# Nanobody changes against a bacterial FeoA-like protein

The target was a bacterial ferrous iron transporter FeoA-like domain-containing protein.

Target sequence: MKELNLLQAELGRNFVIEKIDLDKESKLRLHTMGIHARNIYVKTGGNSASPVLISNVSNMSTPIALGQNLASNIYISYIHAPH

Starting nanobody, numbered sequentially along the chain: EVQLQASGGGLVQAGGSLRLSCAASGRTDIILTMAWFRQAPGKEREFVTAISRYGSSTSYTDSVKGRFTISRDNAKNTVYLEMNSLKPEDTAVYYCATATTLPTDDGYRPDEYKYWGQGTQVTVSS

Co-folded model of the target and the binder:
């Protein structure tokens, strides 16, 4: 089964991060930006030519902007939103 | 903390099948990737297979591809290893392991796994 990256993700669907295929320095930078493996996010903007925007659904945070290169190396699974 | 209990090992003839289980307890909410490693007598522990939290990413060492299948049941906090077409070379103690951070690659590095089970012996006779 082909893995789904964040650049390919549909707008408005809840997802979790399953894999980050980047070096350790880049993973630490993402963590500092608010990208954490256990959080649930929603994609609110972006396409193949623009930055990807994601927001943490739990705390209604300010959107995080990710460039194409970072987003294409972050792999996800869609989930049902918790109630 | 997380505790892991591996089971399902045994003695089987070449060509046979076994199913290993690894049940997690304790702080299961922090578990991300789960994996199986194995260690044959006189050899270093080696990566066998790993599965992401929701199962969308799996990886296998080349020698087991097409013969072994990893799966997990998050409701039971359990990872499984279906082993088919077993060979004497598969003889080893099989260890399950969990990571609480995302591994950098396909999960093949043991140093990225924080919690380890006690292992279960698999012996494949020729």
């Amino acid at each position: 089964m082909k893995e789904l990256n964040l650049l390919q993700a549909e707008l408005g669907r809840n997802f979790v991060i399953e894999k980050i295929d980047l070096d350790k320095e880049s993973k630490l930078r993402l963590h500092t930006m608010g990208i954490h493996a256990r959080n649930i996010y929603v994609k609110t903007g972006g396409n193949s030519a623009s930055p990807v925007l994601i927001s943490n659904v739990s705390n209604m945070s300010t959107p995080i902007a990710l460039g194409q290169n970072l987003a294409s190396n972050i792999y996800i699974s869609y989930i049902h939103a918790p109630h | 903390e997380v505790q892991l209990q591996a089971s399902g090992g045994g003695l089987v003839q070449a060509g046979g099948s076994l199913r290993l289980s690894c049940a997690a307890s304790g702080r299961t909410d922090i578990i991300l990737t789960m994996a199986w490693f194995r260690q044959a007598p006189g050899k270093e522990r080696e990566f066998v297979t790993a599965i992401s939290r929701y199962g969308s990413s799996t990886s296998y060492t080349d020698s087991v591809k097409g013969r072994f299948t990893i799966s997990r049941d998050n409701a039971k906090n359990t990872v499984y290893l279906e082993m088919n077409s077993l060979k004497p070379e598969d003889t080893a103690v099989y260890y399950c392991a969990t990571a609480t951070t995302l591994p950098t690659d396909d999960g093949y590095r043991p140093d990225e796994y924080k919690y380890w089970g006690q292992g279960t012996q698999v012996t494949v006779s020729s």

All structures and outcomes here came from computed predictions of the interface, not from measurements.

## 1. S57D

Binder S57, in CDR2, hydrogen-bonded to target E3. The mutant was a poorer predicted binder than the starting design, which remained the running best. It could not be placed reliably on the target, perhaps because aspartate repelled E3.

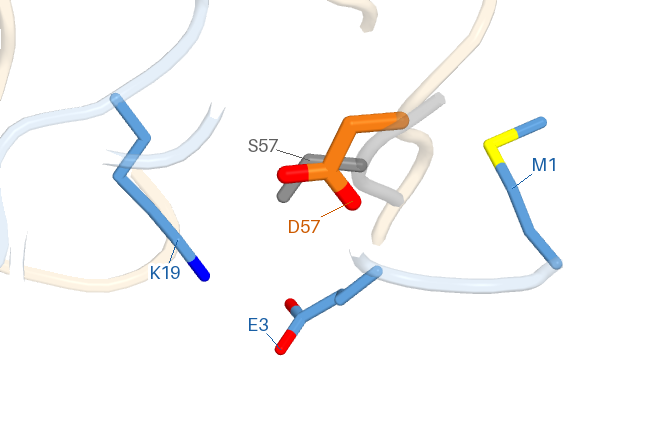
S57D with target M1, E3 and K19, showing the old side chain in gray, the new in orange and target residues in blue. Each close-up shows one of several predicted models, with close polar atoms joined by dashes; the text counts only contacts that most of the models share.

## 2. T104S

In CDR3, T104 only grazed target K27. Predicted binding stayed about the same, and the change was not kept. S104 made a backbone hydrogen bond to K27, but apparently neither that bond nor the missing methyl group mattered much.

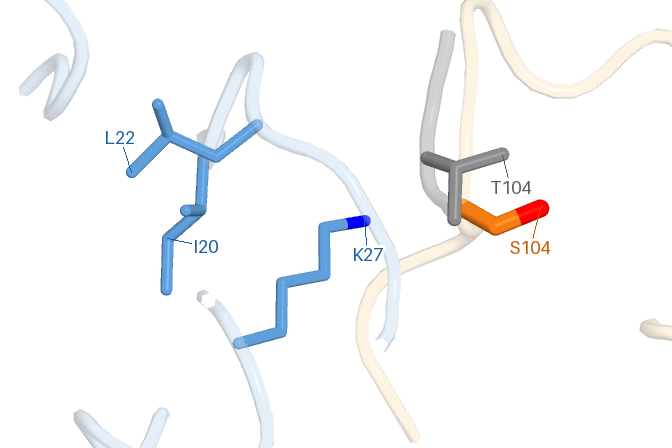
T104S with target I20, L22 and K27.

## 3. R53D

R53 in CDR2 made a backbone hydrogen bond to target E18. Aspartate gave a poorer predicted binder and was dropped. No dependable complex emerged. Although a backbone bond does not require arginine, an acid so near E18 may have been unfavorable.

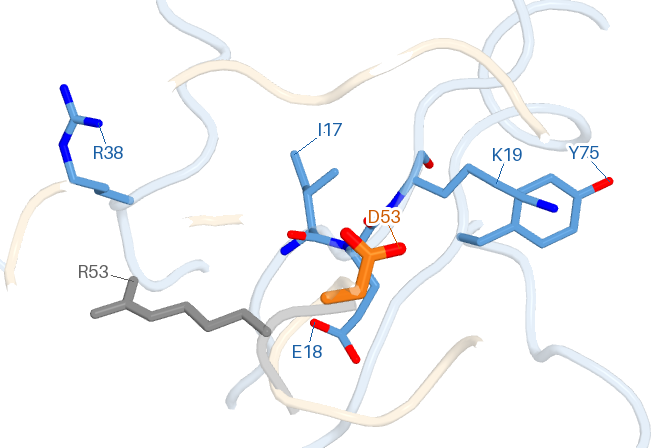
R53D laid onto the earlier design's pose, with target I17, E18, K19, R38 and Y75.

## 4. S56R/S57Y

In CDR2, S56 hydrogen-bonded to target E18 and S77, and S57 to target E3. This mutant was a better predicted binder and became the running best.

R56 lay against target M1 and L4 and hydrogen-bonded to the K2 backbone. Y57 contacted target E3, E18, Y75 and I76 and bonded to the backbones of L4 and I76. The larger side chains' reach probably outweighed the lost bonds, including one from binder G55 to E18, though neither change was tested alone.

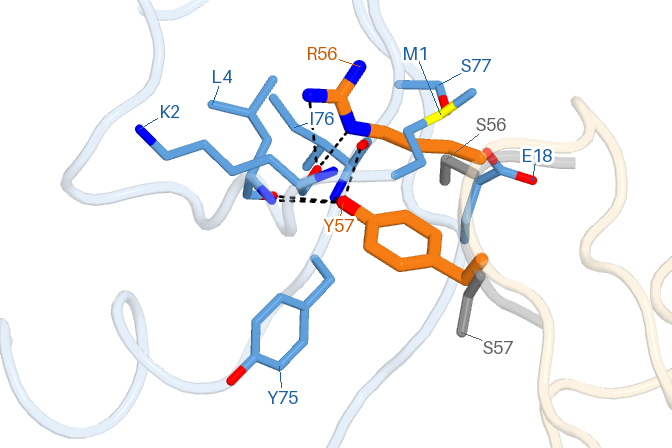
S56R/S57Y with target M1, K2, L4, E18, Y75, I76 and S77.

## 5. G55P/Y57H

G55 in CDR2 lightly brushed target E18, while Y57 bridged the target backbone at L4 and I76. The result was a far poorer predicted binder, which was discarded. Its placement was uncertain. Proline may have distorted the loop, or histidine may have fallen short of tyrosine's partners.

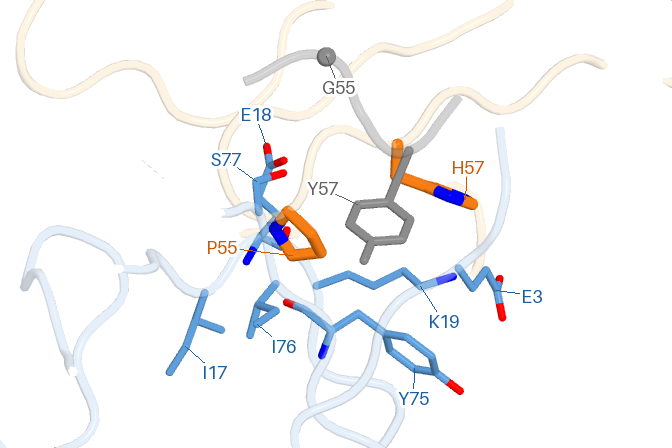
G55P/Y57H laid onto the earlier design's pose, with target residues including E3, E18, Y75 and I76.

## 6. T104Y

T104 had only marginal contact with target I20 and K27. The mutant was neither a better nor a poorer predicted binder, so threonine stayed. Y104 rested against target K24 and K27, but binder D105 came close to target D21, and that repulsion may have offset the added packing.

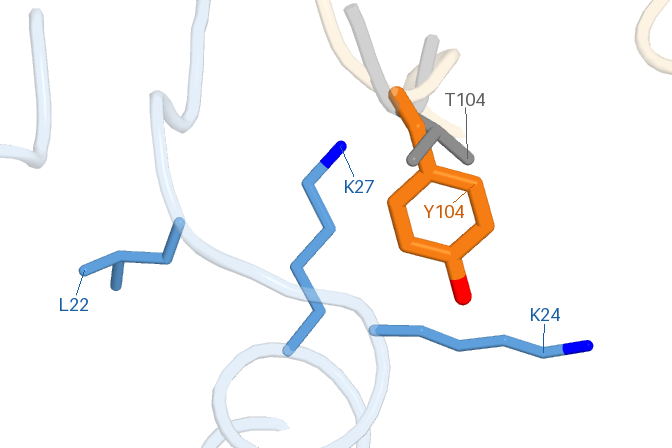
T104Y with target L22, K24 and K27.

## 7. S52N/Y57W

S52 in CDR2 hydrogen-bonded to target E18, and Y57 sat among target E3, E18, Y75 and I76. Together the changes made a much poorer predicted binder, and neither was retained. No clear binding mode was found. Asparagine might have crowded E18, while the bulkier tryptophan lacked tyrosine's hydroxyl.

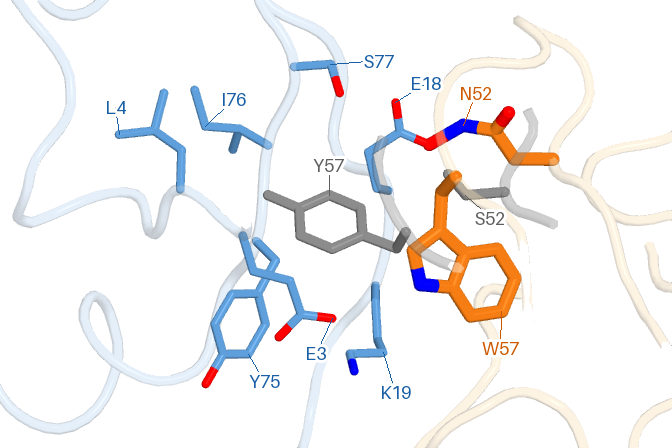
S52N/Y57W with target residues including E3, L4, E18, Y75 and I76.

## 8. R53W/D105E

R53 held its backbone bond to target E18, whereas D105 in CDR3 had no consistent partner. The running best stood, as this was a far poorer predicted binder. Without a reliable complex, contacts could not explain the loss, although tryptophan's bulk near E18 was one possibility.

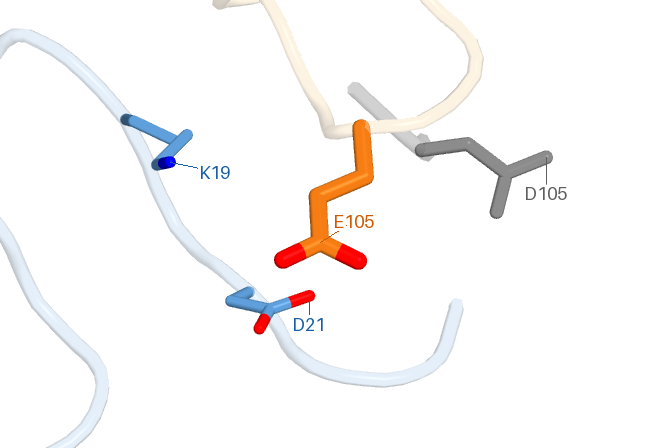
D105E with target K19 and D21.

## 9. G55A/L102D

G55 skimmed target E18, and L102 in CDR3 lay against target E18, I20 and A37. The pair produced a better predicted binder, and both changes were carried forward.

A55 still made little contact, but D102 now leaned on target K27 and hydrogen-bonded to H31. Binder P103 gained packing with target E18 and K19, and R56 with target S77, while Y57 lost its packing with I76. A carboxylate plausibly suited the lysine and histidine on the target's helix, though A55 may also have contributed.

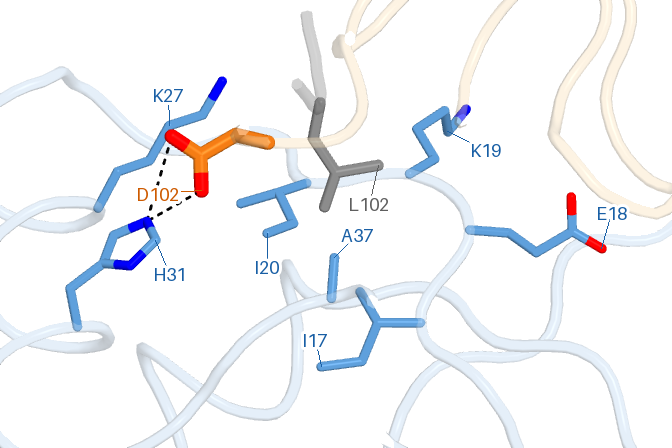
L102D with target residues including E18, I20, K27, H31 and A37.

## 10. R56S/D102A

R56 touched target L4 and S77 and bonded to the K2 backbone, while D102 engaged target K27 and H31. Shortening both yielded a far poorer predicted binder, which was set aside.

S56 bonded to target E18, and A102 shifted against K19 and I20. Binder Y57 lost its bonds to target L4 and I76 and its packing with Y75, and binder D106 approached the like-charged target E3. The damage thus seemed to spread beyond the changed residues.

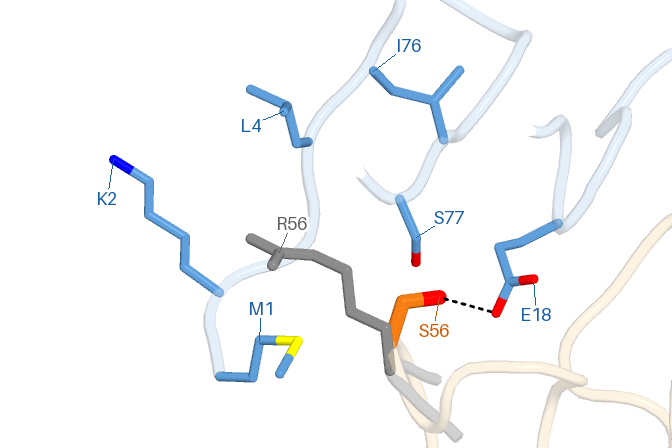
R56S with target M1, K2, L4, E18, I76 and S77.

## 11. Y54S

Y54 in CDR2 covered target V16, E18 and I79 and made a backbone hydrogen bond to E18. With serine, the nanobody was a much poorer predicted binder, so tyrosine was kept. The mutant found no convincing position, suggesting that the ring's packing against nonpolar V16 and I79 helped anchor the loop.

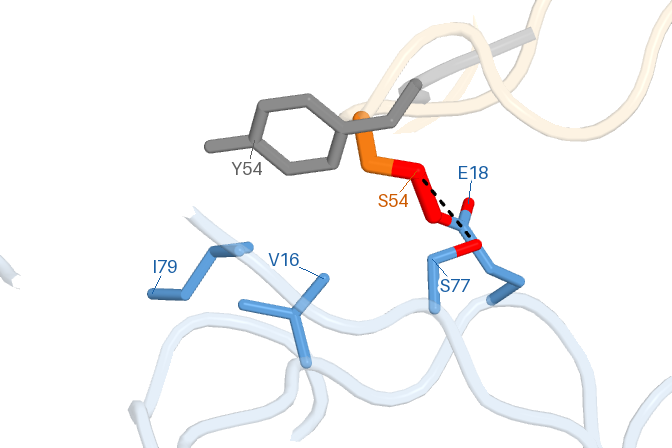
Y54S with target V16, E18, S77 and I79.

## 12. D102A

D102, which touched target K27 and hydrogen-bonded to H31, was now changed alone. The mutant was a poorer predicted binder and was not adopted.

A102 lay against target K19 and I20 with a backbone bond to K27. The H31 bond disappeared, as did binder P103's packing with target E18, K19 and I20, and new hydrogen bonds from P103 and T104 apparently did not compensate. The drop was smaller than in mutant 10, implying that R56S had added harm there.

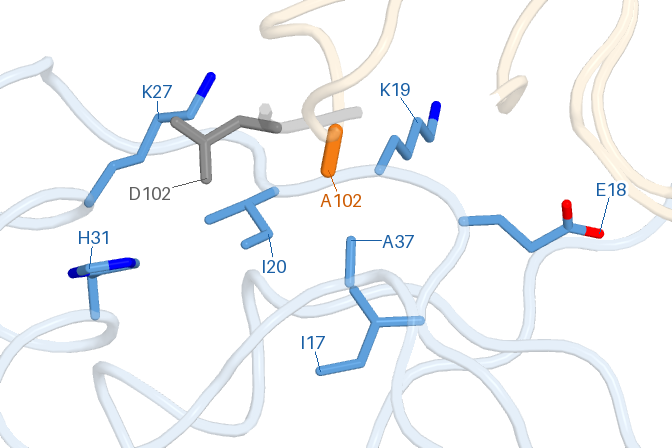
D102A with target residues including K19, I20, K27 and H31.

## 13. Y57T/P103L

Y57 contacted target E3, E18, K19 and Y75 and bonded to L4 and I76. P103 in CDR3 nestled against target I17 through I20 and A37, with a backbone bond to K27. Replacing both gave a far poorer predicted binder, leaving the running best unchanged. No trustworthy arrangement emerged, and losing either the aromatic ring or proline's rigidity could have been responsible.

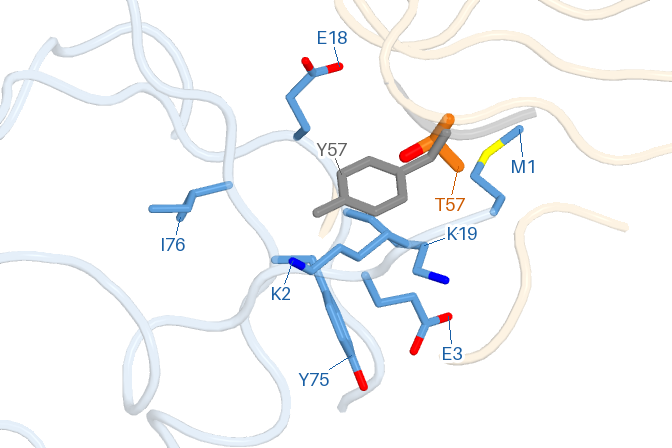
Y57T laid onto the earlier design's pose, with target residues including E3, E18, K19, Y75 and I76.

## 14. R56S/D105E

R56 reached target K2, L4 and S77, and D105 now sat against the like-charged target D21. This mutant was a much poorer predicted binder and was dropped. It could not be positioned with confidence. Losing arginine's reach was a plausible cause, as in mutant 10, but glutamate might also have worsened the repulsion with D21.

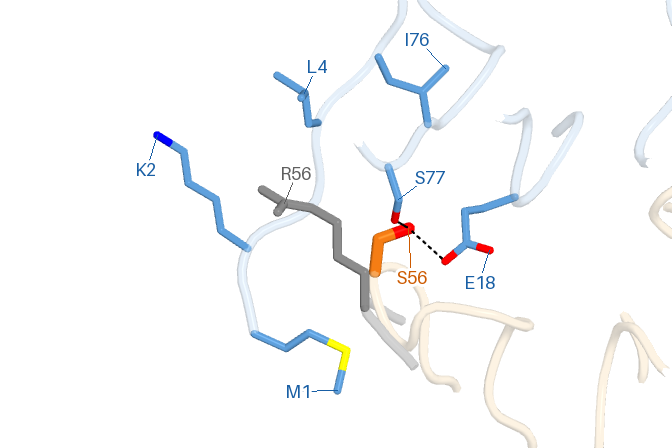
R56S with target M1, K2, L4, E18, I76 and S77.

## 15. T104P

By this point, T104 shared a backbone-to-backbone hydrogen bond with target I20. Proline made a far better predicted binder, which became the running best.

P104 itself hardly met target K19 and I20, and the backbone bond with I20 passed to binder P103. Binder L32 gained packing with target R38, and R53 bonded to the R38 backbone. P103's bond to K27 was lost, along with salt bridges from binder D106 and E112 to target K19 and K27, respectively. Proline probably acted by shaping CDR3, consistent with serine and tyrosine making no difference in earlier designs.

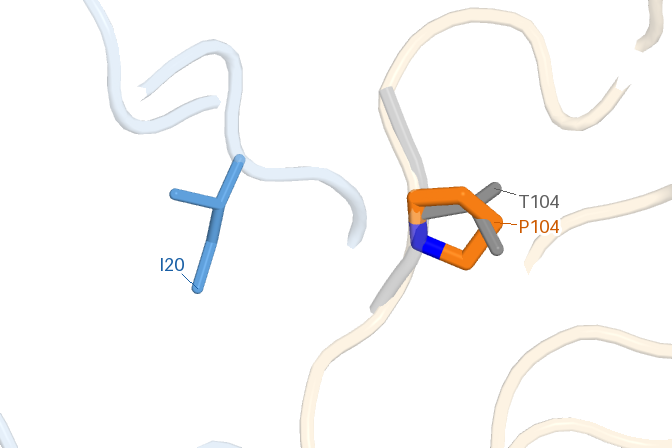
T104P with target I20.

## 16. I30Q/D102G

I30 in CDR1 just reached target R38, while D102 still met target K27 and H31. A far poorer predicted binder resulted, and both changes were discarded. The complex was too uncertain to interpret. Glycine removed the carboxylate and may have loosened CDR3, but its effect could not be separated from that of I30Q.

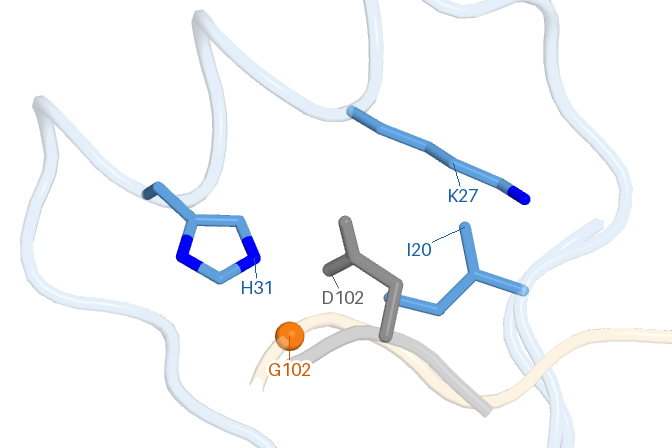
D102G with target I20, K27 and H31.

## The final design and what the target favored

The overall best was mutant 15, carrying G55A/S56R/S57Y/L102D/T104P. It was a far better predicted binder than the starting design, with a confidently modelled interface.

Final sequence: EVQLQASGGGLVQAGGSLRLSCAASGRTDIILTMAWFRQAPGKEREFVTAISRYARYTSYTDSVKGRFTISRDNAKNTVYLEMNSLKPEDTAVYYCATATTDPPDDGYRPDEYKYWGQGTQVTVSS

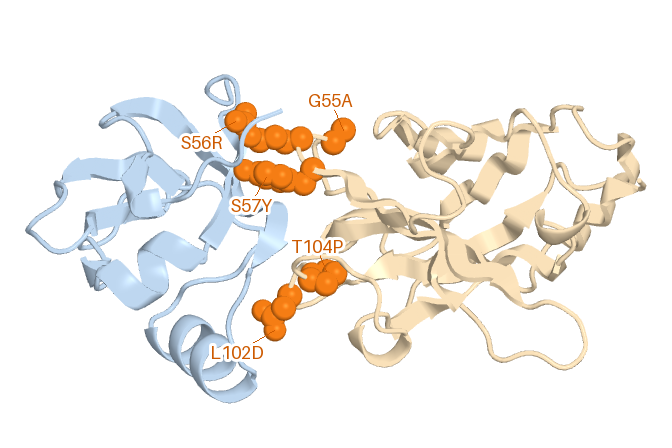
The final complex, with the target in pale blue, the binder in pale orange and side chains that differ from the start as orange spheres.

The predictions favored a CDR2 that surrounded target E18 with hydrogen bonds, from the small hydroxyl side chain of S52 and through backbone bonds at R53, Y54 and R56. Large side chains extended that grip: an aromatic ring at 54 over target V16 and I79, arginine at 56 along the target's N terminus, and tyrosine at 57 reaching the L4 and I76 backbones.

In CDR3, they favored aspartate at 102 facing target K27 and H31, followed by prolines at 103 and 104, the first lying on the target's E18 to I20 strand and the second probably setting the loop's shape.

They argued against aspartate at binder 53 or 57 and against shrinking 54, 102 or, probably, 56. Histidine, tryptophan and threonine at 57 also fared poorly, as did glutamate at 105, but only alongside other changes, so their individual costs remained uncertain.